The target is the C-terminal domain of a ketopantoate reductase from Komagataeibacter, an enzyme family that makes a precursor of vitamin B5.

Target sequence: AVMGGTCFIVSKLDAQGRIVQTGSLPRLSVGERDGRDTPAARSIAEILSGPGFETVCSTHILQDMWDKWVLLASLGSICCLMRGTVGDVATQPAGQAFAQAVIHECAATAAAAGYPLRDATLKSTVSLLTKTDSTLTSSMFRDLLQGAPVEAQQIIGDLVRRARVHQIPTPLLDLADLNLRVYEQQRHA

The binder is a 63-residue miniprotein built around a six-stranded sheet.

Starting binder sequence: ERVRYVEERKRILGRPTTLTYRITDRSTVIRLDDGRIYTLRYRRSSIDLYDSDGRLLMKFWRA

Predicted structure:
Amino acid sequence: AVMGGTCFIVSKLDAQGRIVQTGSLPRLSVGERDGRDTPAARSIAEILSGPGFETVCSTHILQDMWDKWVLLASLGSICCLMRGTVGDVATQPAGQAFAQAVIHECAATAAAAGYPLRDATLKSTVSLLTKTDSTLTSSMFRDLLQGAPVEAQQIIGDLVRRARVHQIPTPLLDLADLNLRVYEQQRHA
Amino acid sequence: ERVRYVEERKRILGRPTTLTYRITDRSTVIRLDDGRIYTLRYRRSSIDLYDSDGRLLMKFWRA
């Protein structure tokens, strides 16, 4: 298919891996990769806007997906490397600088791939991931705390590979990728 | 374990359509009155959308 999708969900999992709603409906975005506004994309968005989901059609879905990828990889790397919430990191000396450095590696990779974050999106991402009173965690970190499989390759590993294609240095993402690979090996022991 | 059924009537591309949702802890199966079926599977890191043939159409990564 030539369609893509992304979502923003603030939800929790119970001990059985089931979604526990925390007040907000999950919000999905779908769209044609080439940006056309098509009946197919509108149909999927309408079908998926039902009990438990709000779905919108995007005419810039690839940019939306890259924006989300930067957010997810940054959040995952920050939380997994430092073993804490966004706020746990942001309140430490050098913590905000570290978070910003992670974001800039991810954003530089996105820009090199042809999908630079708009200034407003970048500022919003920096603000979110440096907020000192934040209890935000990544799903990767929550899985790590539970000893569960962490799907790091599709978020962090793939981004590192994209950075290599464009010769973007990503030492912090490299460390996050290494950290999670070691975790996965130990989990199987 | 628990299954909840919901029926919704709405317009899909302007056409009146009845959709049936079979909702469990792990999935929502959406059936249209023209026979199309879509499945949303809830995974730890994503929600995955499948078509009637079981092919993965989209993966929606969670934060």
């Amino acid at each position: 298919a030539v369609m893509g999708g992304t979502c923003f969900i603030v939800s929790k999992l119970d001990a059985q891996g089931r979604i526990v709603q925390t007040g907000s409906l999950p919000r999905l975005s779908v769209g044609e990769r080439d940006g056309r506004d098509t009946p197919a994309a509108r149909s999927i968005a309408e079908i998926l806007s039902g009990p438990g989901f709000e779905t919108v059609c995007s005419t810039h879905i690839l940019q939306d997906m890259w924006d989300k990828w930067v957010l997810l990889a940054s959040l995952g790397s920050i939380c997994c490397l430092m073993r804490g919430t966004v706020g746990d990191v942001a309140t430490q000396p050098a913590g905000q600088a570290f978070a910003q450095a992670v974001i800039h590696e991810c954003a530089a990779t996105a820009a090199a791939a042809g999908y630079p974050l708009r200034d407003a999106t970048l500022k919003s991402t920096v603000s979110l991931l440096t907020k000192t009173d934040s209890t935000l965690t990544s799903s990767m970190f929550r899985d790590l705390l539970q000893g569960a499989p962490v799907e790091a390759q599709q978020i962090i590993g793939d981004l590192v590979r994209r950075a290599r294609v464009h010769q973007i240095p990503t030492p912090l993402l490299d460390l996050a990728d290494l950290n999670l690979r070691v975790y996965e090996q130990q989990r199987h022991a | 374990e628990r299954v909840r059924y919901v029926e919704e009537r709405k317009r899909i591309l302007g056409r009146p359509t009845t959709l049936t949702y079979r909702i469990t802890d792990r999935s929502t199966v959406i059936r249209l009155d023209d026979g199309r079926i879509y499945t949303l599977r809830y995974r730890r890191s994503s929600i995955d959308l499948y078509d009637s043939d079981g092919r993965l159409l989209m993966k929606f990564w969670r934060a």

The site on the target mixes three surfaces. Helices supply greasy I47, L48, L71, L72 and L75 alongside acidic E46 and D143. Strands add a patch that includes M3, L28 and V30, with basic R18 nearby. Loops contribute P51, F53, P149 and E151. Every structure here is a model, and every verdict on binding is a prediction computed from the modelled interface; nothing has been measured. Each round makes one or two replacements in the incumbent, the best design so far, and a changed design takes over only if its prediction is better.

The first round makes one replacement, A to L at position 63, the binder's last residue. Predicted binding is stronger, and the new design becomes the incumbent. The binder's A63 only hydrogen-bonds to the target's S139. L63 keeps a backbone-to-backbone bond there and also reaches the target's L71, L72 and L75. The likely gain is a larger greasy side chain among greasy neighbours.

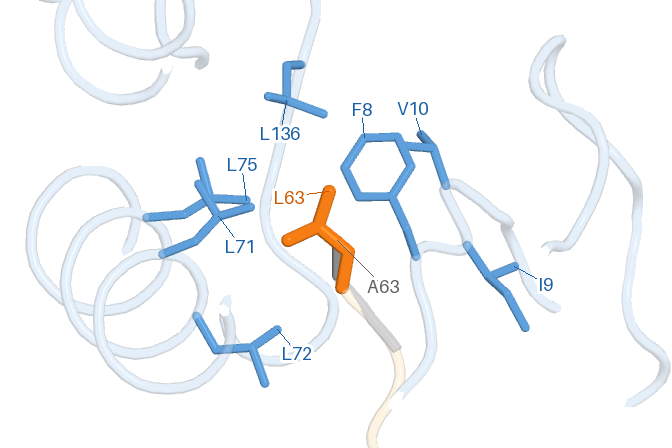
Binder A63L, with the old side chain gray, the new one orange, and target residues including L71, L72 and L75 in blue. In every panel, a dashed line is a polar contact in that particular model; the description keeps to bonds found in a majority of the models.

The next round pairs K to R at position 10, on the first strand, with R to L at position 44, in a loop. Predicted affinity decreases, so the incumbent stays. R10 still hydrogen-bonds to the backbone of the target's E46 and S49, and adds I47. L44, however, has no charge with which to keep R44's salt bridge to the target's D143. That loss may outweigh the extra bond, though the pair was not separated.

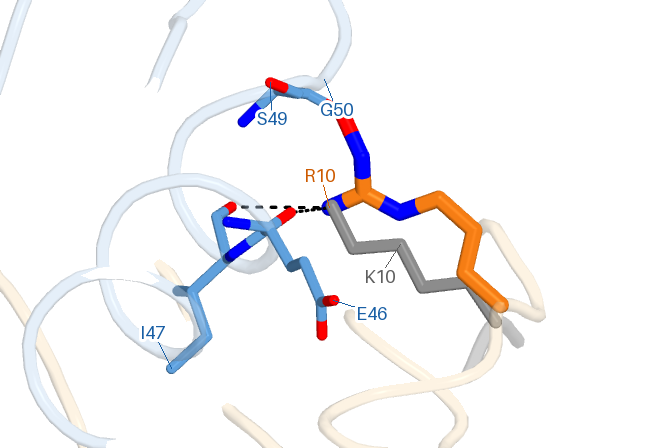
Binder K10R beside target E46, I47, S49 and G50.

Now Y becomes S at position 21, on the second strand, and L returns to A at position 63. Predicted binding is weaker, and the incumbent is kept. Y21 lies against the target's G50 and P51, whereas S21 makes no lasting contact. A63 gives up the three target leucines. Both changes shrink a side chain that was filling space, a plausible shared cause.

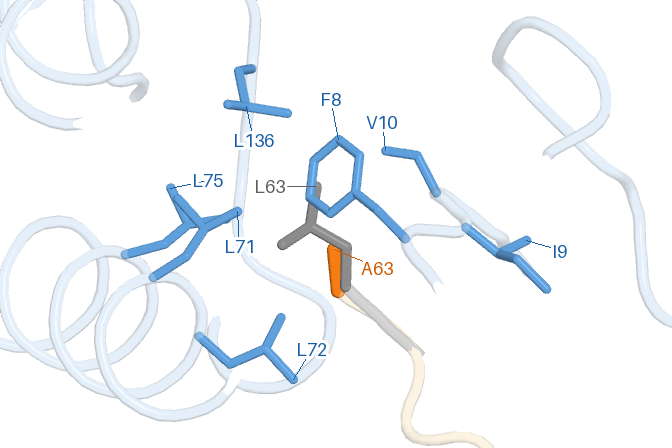
Binder L63A near target L71, L72, L75 and neighbouring residues.

Two loop positions change next: S to E at position 45 and L to I at position 63. Predicted affinity decreases again, and neither replacement is carried forward. E45 stays against the target's E151 but brings its negative charge close to D143, which probably repels it. I63 still meets the three leucines, but its backbone bond to S139 is gone. Either change could contribute.

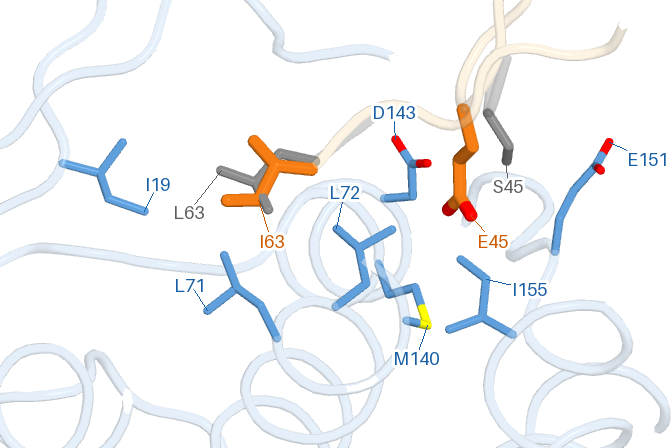
Binder L63I and S45E, with target L71, L72, D143 and E151 among the residues drawn.

At position 13, in a loop after the first strand, L becomes I. Predicted binding is essentially unchanged, so the incumbent remains. Both side chains touch the target's P39, R42 and S43, and the binder's backbone still hydrogen-bonds to E46. The two residues are similar in size and greasiness, which fits the result.

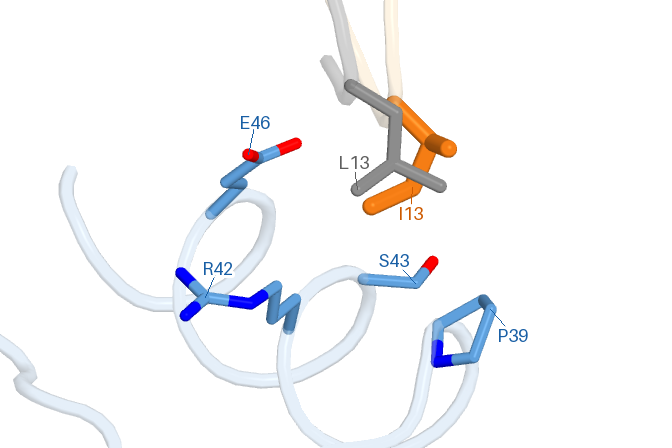
Binder L13I beside target P39, R42, S43 and E46.

R to F at position 11, on the first strand, is a much bolder change of character. Even so, predicted affinity holds level, and the incumbent stays. Before and after, the side chain only grazes the target's E46, so its chemistry probably has little to act on.

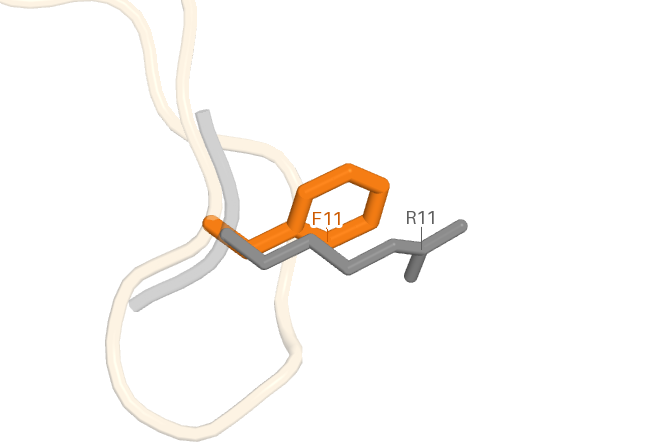
Binder R11F, with no target residue close enough to be drawn.

The following round combines L to F at position 32, on the third strand, with Y to E at position 42, on the fourth. Predicted binding is far weaker, and the incumbent is untouched. Beforehand, L32 rests on the target's I47, and Y42 on I19 and F53. Afterwards the model is too uncertain to read contacts from. A charged E in Y42's greasy surroundings is a reasonable suspect, but this round cannot divide the blame.

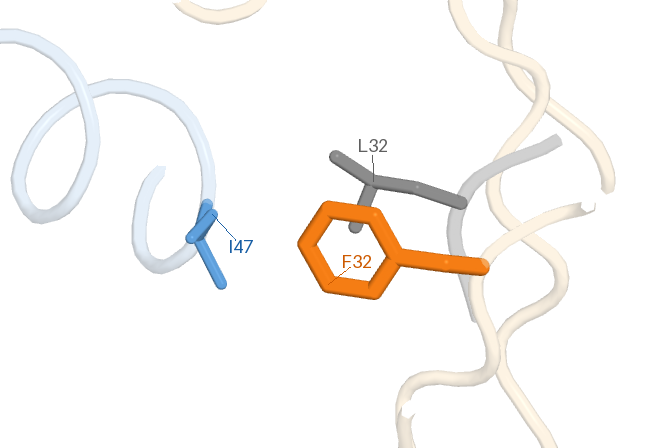
Binder L32F beside target I47.

Two first-strand residues change together: E to M at position 8 and R to N at position 11. Predicted binding is stronger, and both replacements enter the incumbent. E8 only brushes the target's S49, G50 and P51; M8 settles against P51, while N11 makes no lasting contact. Elsewhere, the binder's K10 gains a salt bridge with E46. A greasy side chain beside proline is one possible benefit, but the pair shares the credit.

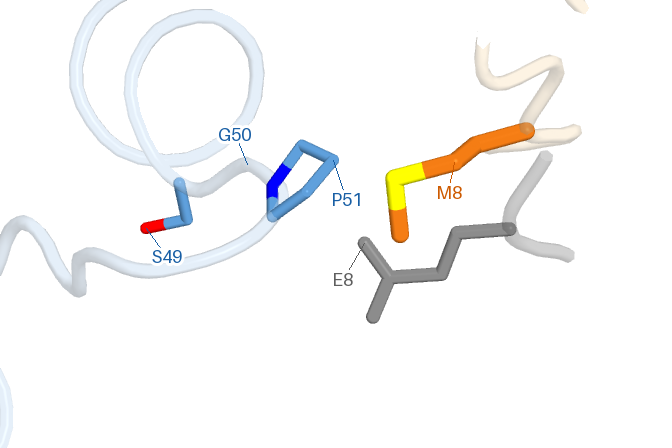
Binder E8M near target S49, G50 and P51.

Here L to F at position 32, on the third strand, is tried alone. Predicted affinity decreases sharply, and the incumbent keeps its L. F32 still touches the target's I47, but the binder settles differently: its Y38 leaves I44 and I47, and L63 loses its backbone bond to S139. The bulkier ring probably does not fit the space that L occupies.

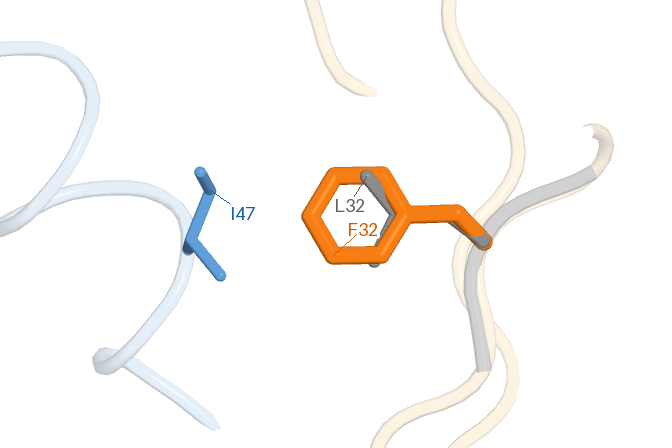
Binder L32F, tested alone, beside target I47.

Next come Y to L at position 21, on the second strand, and F to T at position 60, on the sixth. Predicted binding is much weaker, and the incumbent stands. L21 loses Y21's contacts with the target's G50 and P51 and its hydrogen bond to the backbone of I47. T60 still meets G5, T6 and C7 but no longer L28 or V30. The whole binder also moves. Lost aromatic surface is a likely factor, without showing which position matters more.

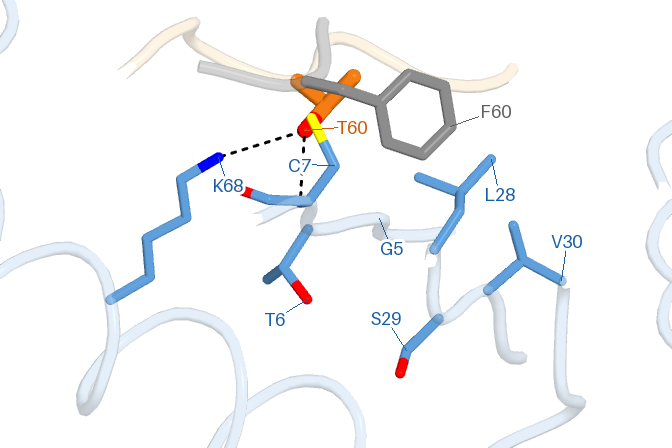
Binder F60T among target G5, T6, C7, L28, S29, V30 and K68.

This round joins L to D at position 13 and R to H at position 62, both in loops. Predicted affinity increases, and both are carried forward. L13 touches the target's P39 and S43; D13 instead hydrogen-bonds to S43 through both its side chain and its backbone. H62 rests on I9, where R62 had rested on I19. A polar partner for S43 may help, but the two changes were not tested apart.

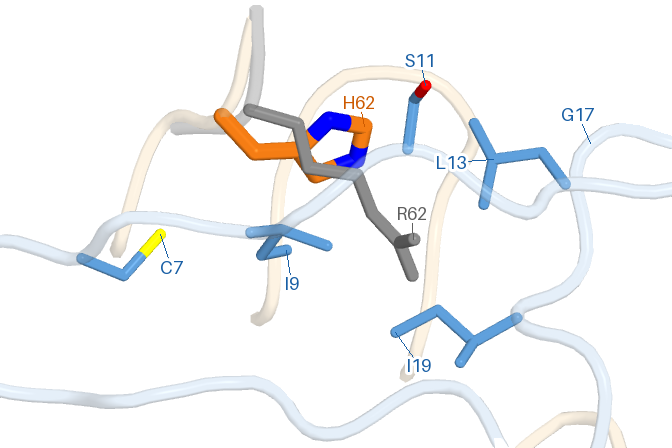
Binder R62H near target I9, L13, I19 and neighbouring residues.

At position 8, on the first strand, M is now replaced by R. Predicted binding is about the same, so the incumbent keeps M. M8 lies against the target's G50 and P51, while R8 just skims P51. That contact therefore seems to carry little weight.

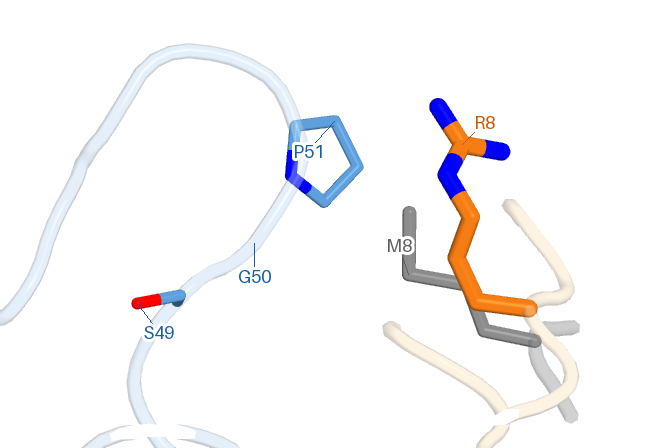
Binder M8R near target S49, G50 and P51.

Both changes in the next round fall on the sixth strand: M to F at position 58 and W to F at position 61. Predicted binding is weaker, and neither is kept. F58 holds the target's M3 but exchanges V30 for G4. F61 keeps L72, E151, Q154 and I155 but loses A152. The smaller ring at position 61 may cover less surface, though position 58 could share the cost.

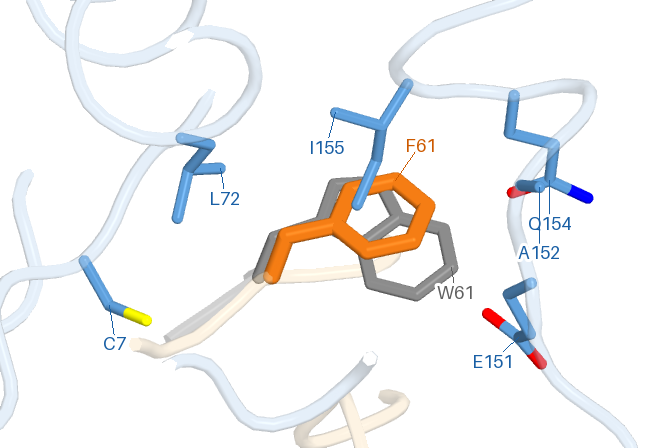
Binder W61F near target L72, E151, A152, Q154 and I155.

On the fourth strand, Y becomes F at position 38. Predicted affinity does not move, and the incumbent stays. The ring rests on the target's I44 and I47 either way. Only the hydroxyl disappears, so it is probably not needed here.

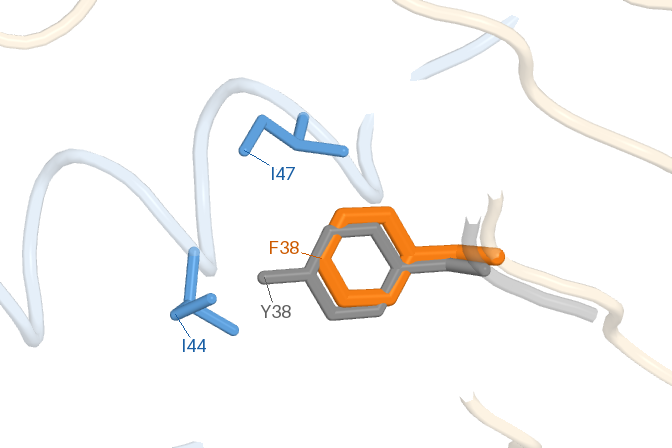
Binder Y38F beside target I44 and I47.

R to K at position 43, in a loop, is another conservative change. Predicted binding is again level, and the incumbent keeps R. R43 lightly touches the target's E151; K43 does the same and also grazes I19. Both carry a positive charge, which suits that acidic neighbour.

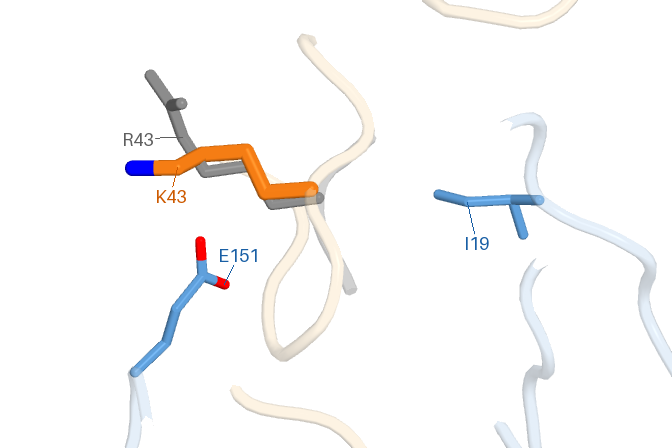
Binder R43K near target I19 and E151.

Two replacements bring in lysine: T to K at position 24, on the second strand, and R to K at position 44, in a loop. Predicted affinity falls steeply, and both are dropped. Position 24 has no lasting target contact before or after. K44 keeps the salt bridge to the target's D143 but loses the one to E151 and the hydrogen bond to the backbone of P149. Lysine has fewer hydrogen-bonding groups than arginine, a possible reason, although T24K is not cleared.

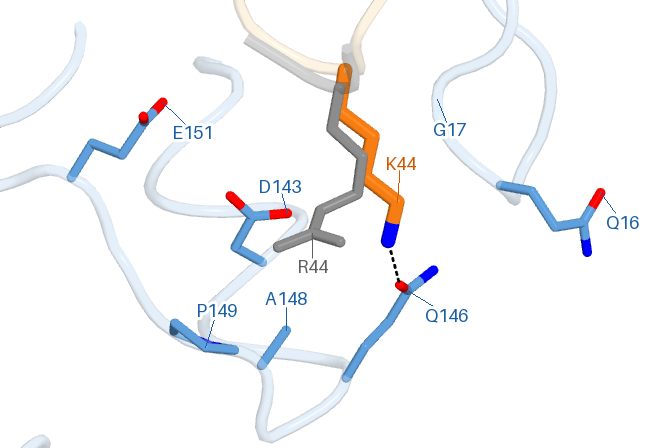
Binder R44K near target D143, Q146, P149 and E151, among other residues drawn.

I to S at position 23, on the second strand, is a single replacement. Predicted binding is stronger, and S23 joins the incumbent. I23 touches the target's P51, while S23 has no lasting contact at all. The binder's Y21 gains S49 and its R44 gains D143, but these shifts do not clearly explain the improvement.

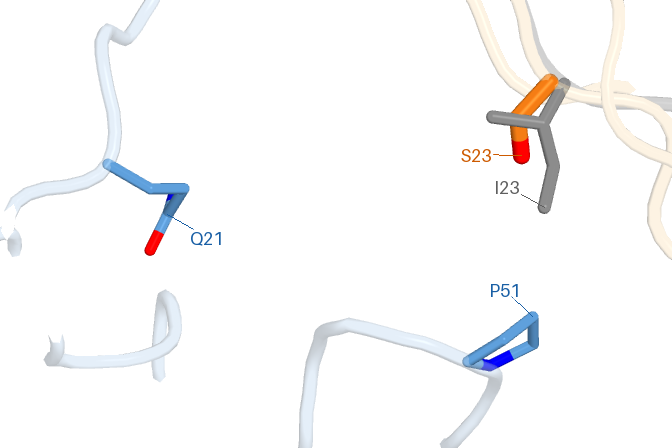
Binder I23S near target Q21 and P51.

The last round pairs K to N at position 10, on the first strand, with L to I at position 49, on the fifth. Predicted binding is far weaker, and the incumbent survives. K10 forms a salt bridge with the target's E46 and hydrogen-bonds to the backbone of E46 and S49; N10, shorter and uncharged, scarcely meets E46. I49 still rests on L48. Losing K10's charge is the likelier cause, but not a proven one.

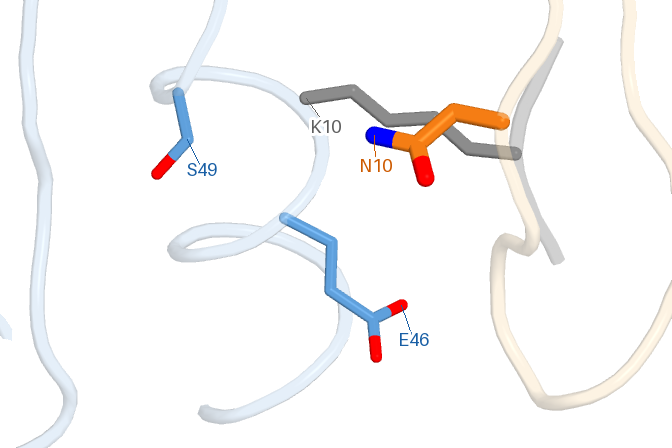
Binder K10N beside target E46 and S49.

The overall best is therefore the design from the I23S round, which also carries A63L, E8M, R11N, L13D and R62H. Its predicted binding is far stronger than the starting design's.

Final binder sequence: ERVRYVEMRKNIDGRPTTLTYRSTDRSTVIRLDDGRIYTLRYRRSSIDLYDSDGRLLMKFWHL

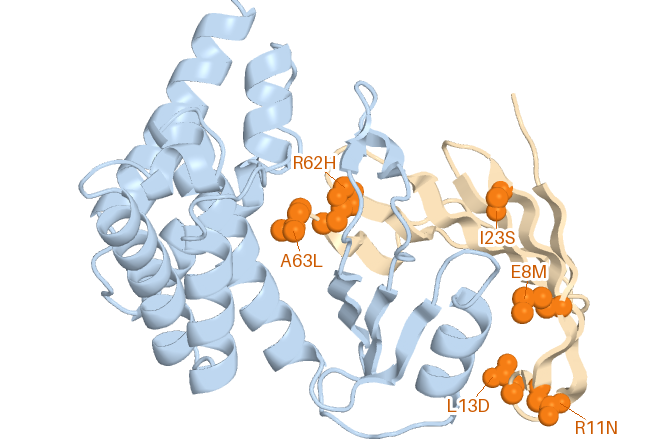
The whole final complex, with the target pale blue, the binder pale orange, and side chains that differ from the start shown as orange spheres.

What do the predictions favor against this target? At the binder's end, they favor a greasy L63 among the target's L71, L72 and L75; L beats A in a direct test, while I was tried only alongside S45E. On the third strand, L32 suits I47, and the larger F is strongly disfavored.

Charge matters at the edges. A long basic side chain at position 10 suits E46 and the nearby backbone, and R44 suits D143, E151 and P149. Versions without them fare worse, though always with a second change present. Extra negative charge near D143 is best avoided.

Aromatic residues appear to serve at position 21 over G50 and P51, at position 60 over the strand patch, and at position 61 near L72 and I155. Those lessons also come from paired changes. D13 with H62 is favored as a pair, as is M8 with N11, though R does as well as M at position 8. Positions 38 and 43 accept close relatives. Finally, S23 is a reminder that giving up a visible contact can still improve a prediction.